A binder for this helix-turn-helix protein from Pseudonocardiaceae faced a site of mixed chemistry. The target's helices presented the acidic side chains of D22 and D25 close to the nonpolar L29, V32, A33 and L74. The problem was to cover a greasy surface without stranding the charged groups around it, since a charge stripped of water needs a partner in return. All structures and effects on binding described here came from a prediction model, not from laboratory measurement.

The target sequence: MSQNLDEFAGNSAADADQARIDAEDCGRLIEVARTEKGWSRTHLAETAGVPETEVIAFEEGRTSPVEPMLSTLLQAMGHI

The starting binder, a nanobody of 124 residues: DVQLVESGGGLVHPGGSLRLSCAASGRTSGVLVMGWFRQAPGKDREFVAAIALILGGTYYADSVQGRFTISRDNDKNSVYLQMNSLKPEDTAVYYCAASSRPRLRSSESYYAYWGRGTQVTVSS

The two are predicted to dock like this:
Amino acid sequence: MSQNLDEFAGNSAADADQARIDAEDCGRLIEVARTEKGWSRTHLAETAGVPETEVIAFEEGRTSPVEPMLSTLLQAMGHI
Amino acid sequence: DVQLVESGGGLVHPGGSLRLSCAASGRTSGVLVMGWFRQAPGKDREFVAAIALILGGTYYADSVQGRFTISRDNDKNSVYLQMNSLKPEDTAVYYCAASSRPRLRSSESYYAYWGRGTQVTVSS
């Protein structure tokens, strides 16, 4: 029992770190893509049909980078 | 549910060139990075090159820097590997790989989708 718990605990810590890194990386991607177009966060939010607070949270890496938000923001900017 | 199909492999003399292609199909809207790995007989699969599909950054293994160029054609959902100044040690099966994460990484575990590979043989 204890050996299984140790194994799972180690994997959970590594998974949490990777998820945080992924969220930060995806947020940076959106921020760079948006600023290269000269768009405000407000303009991206309006074009994508999402609240501006969600764009801010996503760019700051506070949102899990799961579908559909990442694709929605990229589609709004014409990247996909 | 992303399918990758490589083409362009073949036999070439040392010093020659080949261009590999990888066509992506299926749910490609979430694919952010594509790259190439290779595996010679009896060796571990190793990273060759990767490209970020949205912003265009590239990353190369030291052994191919300056000789190989990765590029993309978003209209065709395709990436290419131009291989110049080929050497016998470049002989391998070349695999296309893709990731839904945005960072350019050399680790196989970063890539969720893989093609079947195309053989490149550099021989006299």

Residues are numbered sequentially along each chain, not by an antibody convention. At the outset, the binder's L32 in CDR1 and its I54 and L55 in CDR2 gathered around target L29, while R101, P102 and R103 in CDR3 faced the acidic stretch. Each candidate was compared with the parent sequence, the best design up to that point.

The first candidate, P102V/R105S, was predicted to destabilize the complex severely. In the parent sequence, P102 lay against target D25 and C26, and R105 only grazed target I21. These CDR3 substitutions removed a ring that restrains the backbone and a positive charge near an acidic surface. The model could no longer place the binder reliably, and the effects of the two could not be separated.

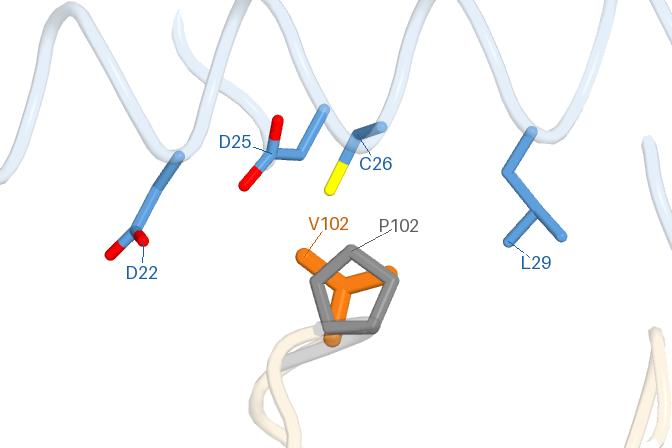
P102V beside target D22, D25, C26 and L29, with the old side chain in gray, the new one in orange and the target's residues in blue. Each close-up shows one of several predicted models, with close polar atoms joined by dashes; the description keeps to bonds found in a majority of the models.

L55M/R103Y was a probable impairment, and a large one. Binder L55 had rested on target L29, V32 and A33, and R103 had formed a salt bridge with target D25. Tyrosine cannot supply that charge, and methionine is more flexible than leucine. Either might have contributed, but no dependable binding geometry emerged to show how.

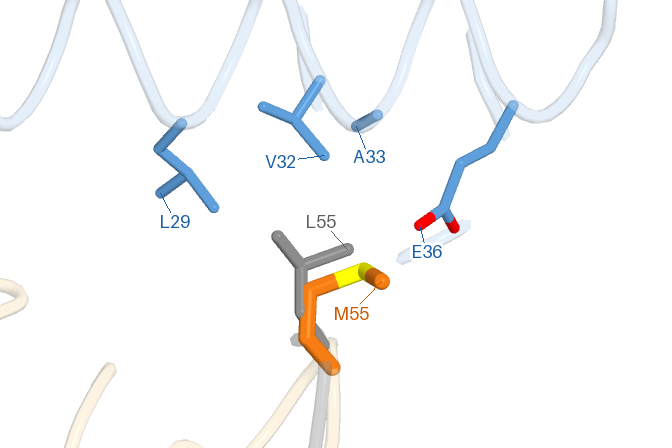
L55M, laid onto the earlier design's pose, with target L29, V32, A33 and E36.

In this model, G30E/P102V appeared to leave the binder far worse at binding, with no settled position on the target. G30 in CDR1 had brushed target E67, so a glutamate there may have met a like charge. The proline facing target D25 and C26 was replaced too, leaving the cause open.

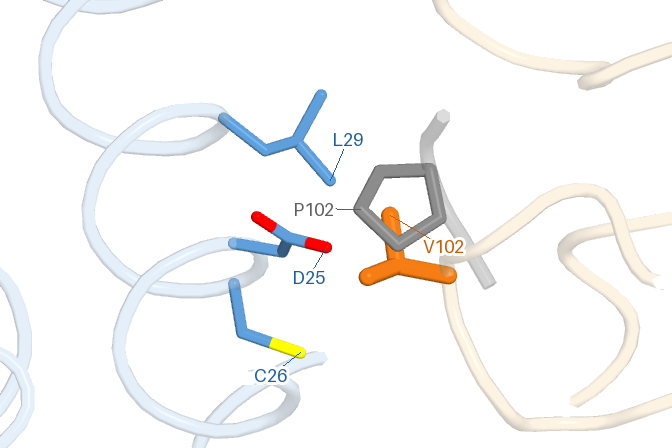
P102V with target D25, C26 and L29.

S29D/L55F brought a large predicted loss in affinity and no trustworthy pose. Binder S29, in CDR1, had lain at the fringe of target S71 and I80. Aspartate added negative charge against an already acidic protein, while phenylalanine put a broad ring where L55 had fitted. Both were plausible liabilities.

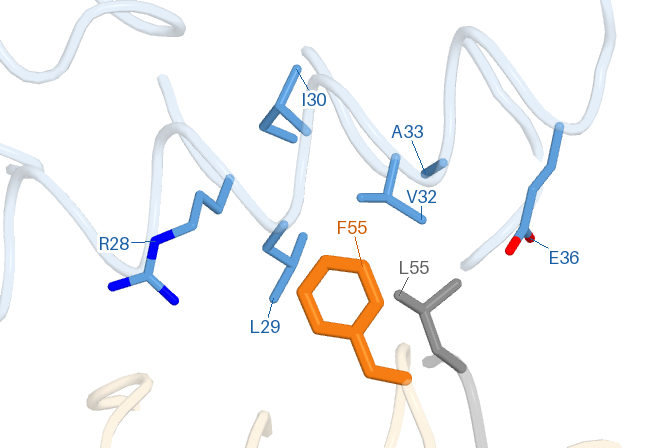
L55F with target R28, L29, I30, V32, A33 and E36.

G30N was computed to leave the stability of the complex essentially unchanged. Asparagine packed against target E67, which the binder's glycine had scarcely reached. The added contact with a charged loop residue apparently offered little, and the parent sequence was retained.

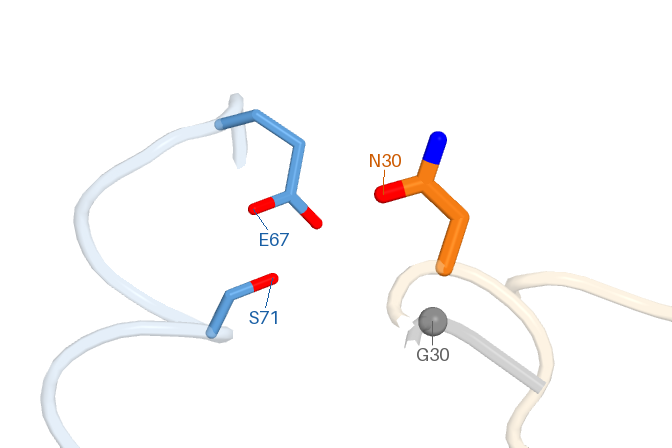
G30N with target E67 and S71.

I54W was a probable impairment of major size. Binder I54 had nestled among target L29, L74 and H79, and with tryptophan the model found no convincing complex. The indole kept the nonpolar character but was presumably too bulky for that space.

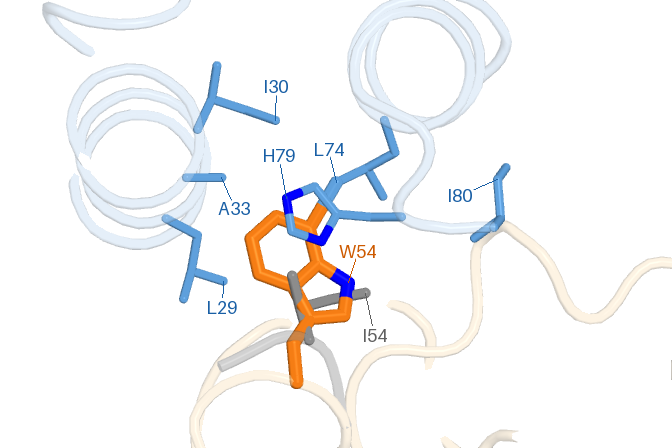
I54W with target L29, I30, A33, L74, H79 and I80.

With G30V, the modelled binder seemed no better or worse at binding. Valine, like asparagine, came to rest against target E67. That polar and nonpolar side chains fared alike suggested a peripheral position, tolerant of small neutral residues. Glycine stayed.

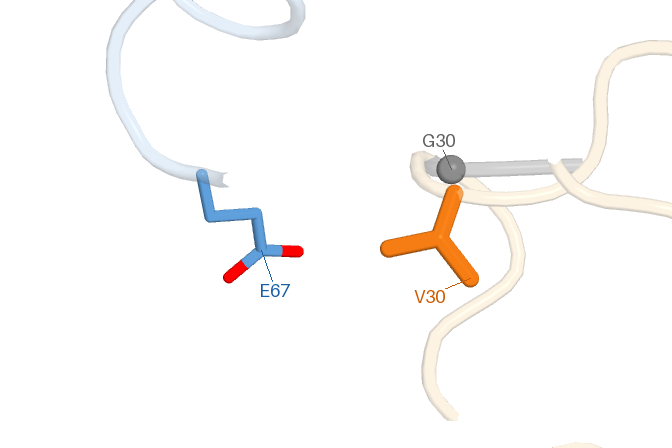
G30V with target E67.

For L32E, the prediction was a steep loss in affinity. Binder L32 had packed against target L29, and the variant could not be positioned with confidence. A carboxylate there would probably have had to shed water with only a hydrocarbon neighbor in return.

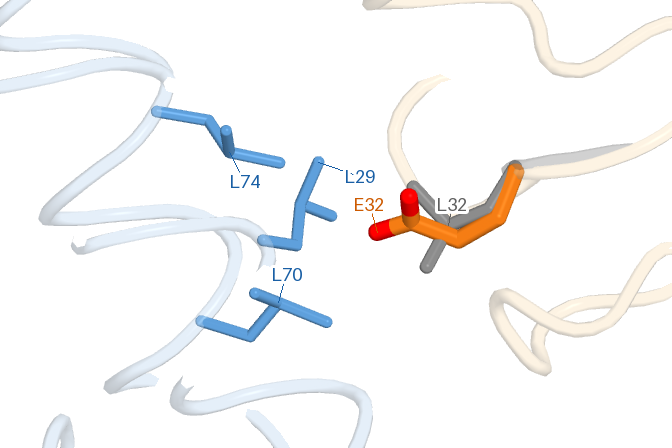
L32E, laid onto the earlier design's pose, with target L29, L70 and L74.

I54R was expected to destabilize the complex greatly, and it yielded no reliable pose. Arginine might seem suited to an acidic target, but this binder position faced target L29, L74 and H79, none of them acidic. Local chemistry seemed to count for more than overall charge.

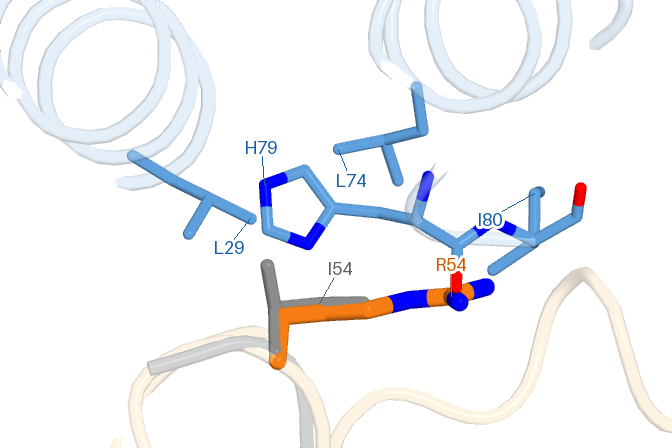
I54R, laid onto the earlier design's pose, with target L29, L74, H79 and I80.

R101Y registered as a probable and severe impairment. Binder R101 had lain along target Q18 and D22, forming a salt bridge with the latter. Tyrosine offered neither the charge nor the flexible reach, which may explain why the binding arrangement became uncertain.

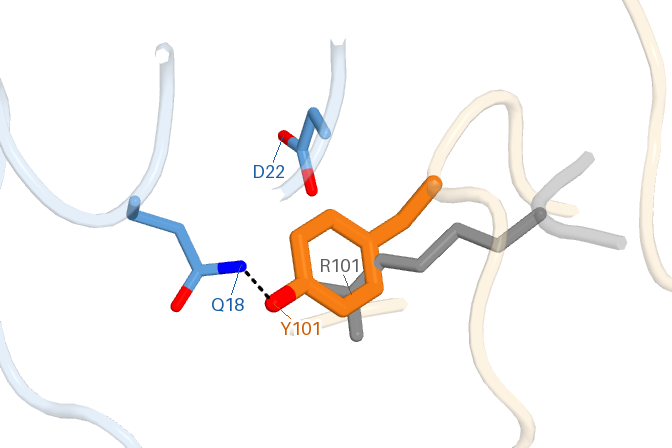
R101Y with target Q18 and D22.

I54F/R105S appeared in the model to leave the binder much poorer at binding, without a well-defined pose. Another aromatic ring had replaced the isoleucine facing target L29, L74 and H79, in keeping with the crowding inferred for tryptophan. The loss of the binder's arginine near target I21 could also have mattered.

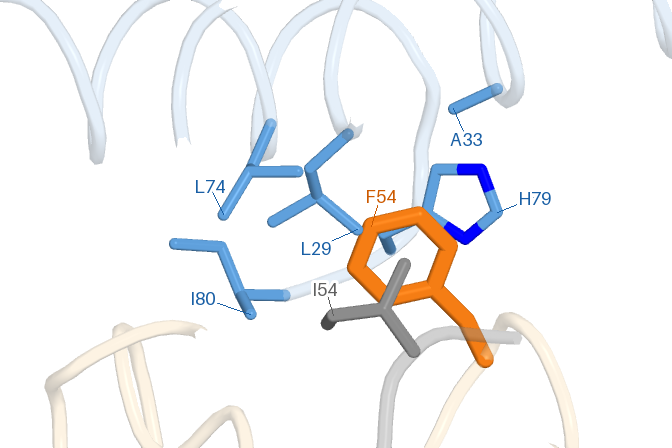
I54F with target L29, A33, L74, H79 and I80.

The variant L55I/R101G showed a large computed loss in affinity, and its placement was unresolved. Isoleucine moved the side-chain branch closer to the backbone opposite target L29, V32 and A33. Glycine removed the side chain that had paired with target D22 and probably loosened CDR3. Neither substitution could be blamed alone.

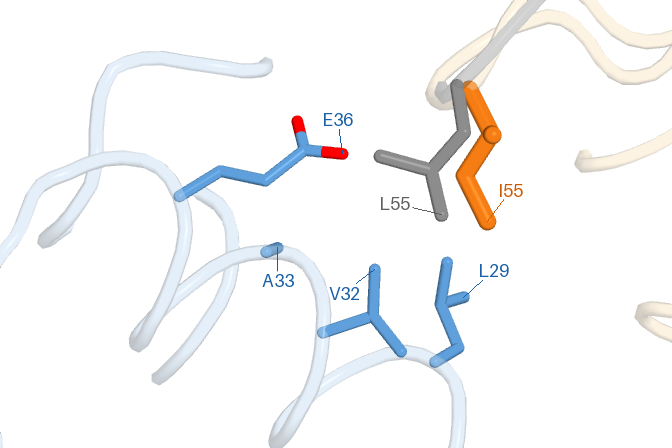
L55I, laid onto the earlier design's pose, with target L29, V32, A33 and E36.

L55W was predicted to destabilize the complex sharply, again leaving no credible pose. Here binder position 55 changed by itself. The helical surface formed by target L29, V32 and A33 apparently suited a compact leucine much better than a large, rigid ring system.

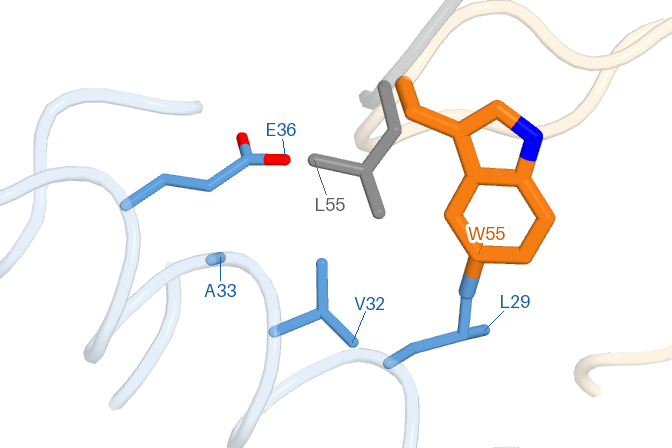
L55W with target L29, V32, A33 and E36.

S29I was a probable improvement. Where the binder's serine had only skimmed target S71 and I80, isoleucine packed against both, plausibly covering nonpolar surface at the rim of the site. The binder's framework residue K76 also gained a hydrogen bond to the backbone of target H79. This candidate became the parent sequence.

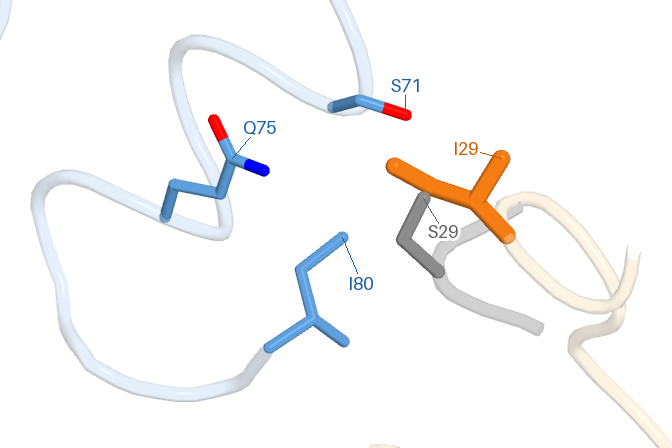
S29I with target S71, Q75 and I80.

In this model, L32Y/A52Q appeared to make the binder better at binding. Binder L32 had leaned on target L29, whereas Y32 packed against target L70 and L74 and hydrogen-bonded to E67 and S71. A nonpolar ring with a polar tip seemed well matched to that mixed surface. In CDR2, Q52 lightly touched target L29, where alanine had made no steady contact. The pose shifted, giving up both the packing of binder I29 on target I80 and the hydrogen bond from binder K76. Tyrosine made the richer contacts, but neither substitution was tested alone, and both were carried forward.

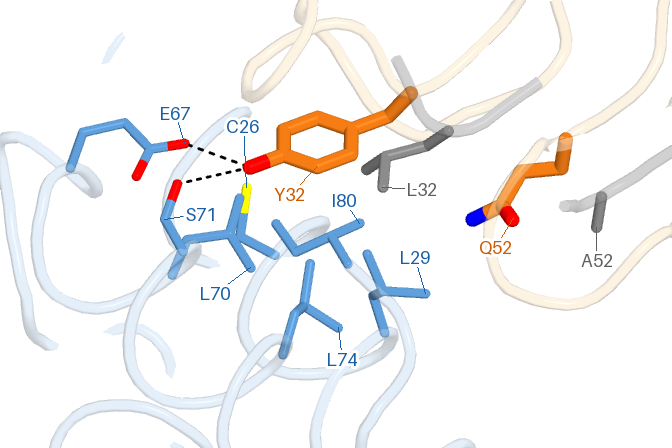
L32Y/A52Q with target C26, L29, E67, L70, S71, L74 and I80.

P102V, made alone on this new parent sequence, gave a predicted gain in affinity and was kept. Valine preserved the proline's contacts with target D25 and C26 and reached L29 as well, probably extending the nonpolar interface. The same substitution had appeared in two candidates that fared very poorly. Its companions there may have been responsible, or valine may have needed the shifted pose.

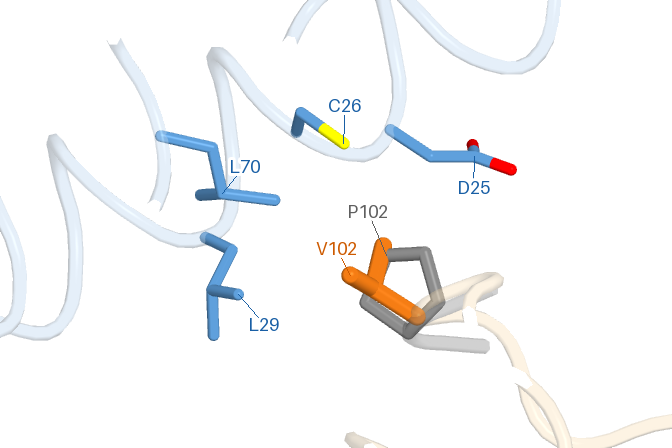
P102V with target D25, C26, L29 and L70.

I54N was computed to destabilize the complex greatly. Asparagine formed hydrogen bonds with target H79, involving backbone atoms, and binder R101 gained one to target Q18. However, the isoleucine's packing against target L29, L74 and H79 disappeared. The new polar bonds apparently could not repay that loss, and I54 stayed.

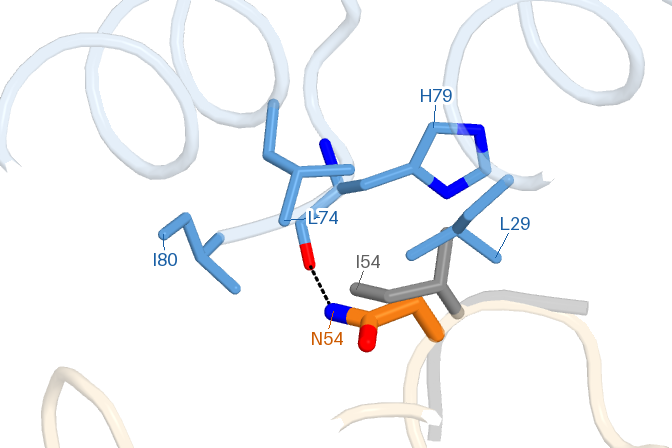
I54N with target L29, L74, H79 and I80.

Y32R/R105V was a probable impairment. Binder R32 formed a salt bridge with target E67 and kept a hydrogen bond to S71, but lacked the tyrosine's packing on L70 and L74. V105 lost the arginine's faint contact with target I21. The missing ring was a reasonable explanation, although the removal of charge from CDR3 may have contributed. Neither substitution was adopted.

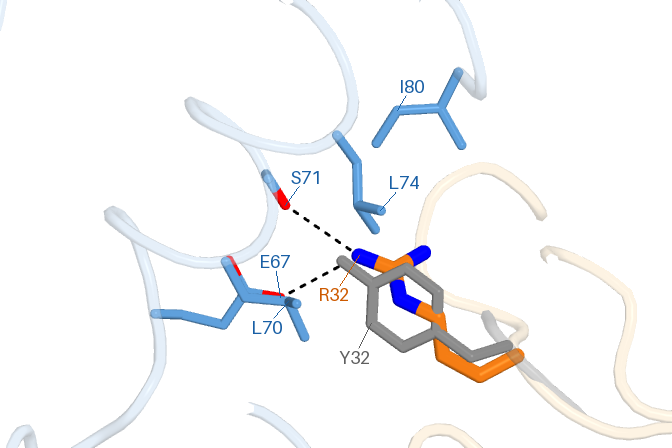
Y32R with target E67, L70, S71, L74 and I80.

The best design overall carried S29I/L32Y/A52Q/P102V. It was predicted to bind far better than the starting nanobody, through a confidently modelled interface.

Its sequence: DVQLVESGGGLVHPGGSLRLSCAASGRTIGVYVMGWFRQAPGKDREFVAAIQLILGGTYYADSVQGRFTISRDNDKNSVYLQMNSLKPEDTAVYYCAASSRVRLRSSESYYAYWGRGTQVTVSS

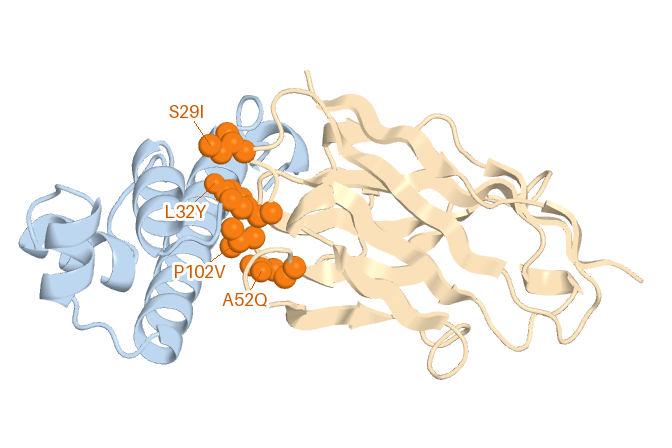
The whole final complex, with the target in pale blue, the binder in pale orange and the side chains that differ from the start as orange spheres.

Taken together, the predictions favored compact aliphatic side chains around target L29: isoleucine at binder position 54, reaching also to target L74 and H79; leucine at 55, against V32 and A33; and, in the final setting, valine at 102, against D25 and C26. At binder position 32 they favored tyrosine, introduced together with Q52, covering target L70 and L74 while hydrogen-bonding to E67 and S71. Arginines remained at binder positions 101 and 103. R103 kept its salt bridge with target D25, whereas R101 ended up packing on Q18 without its original bridge to D22. At the rim, isoleucine at binder position 29 helped when introduced, though it was not among the final principal contacts, and position 30 accepted small neutral residues without benefit.

The predictions argued against bulky aromatics at binder positions 54 and 55, polar or charged residues at 54, and glutamate at 32. They also discouraged removing the CDR3 arginines, although only R101 was replaced in isolation. On this target, new hydrogen bonds and salt bridges were not favored when they came at the expense of nonpolar packing.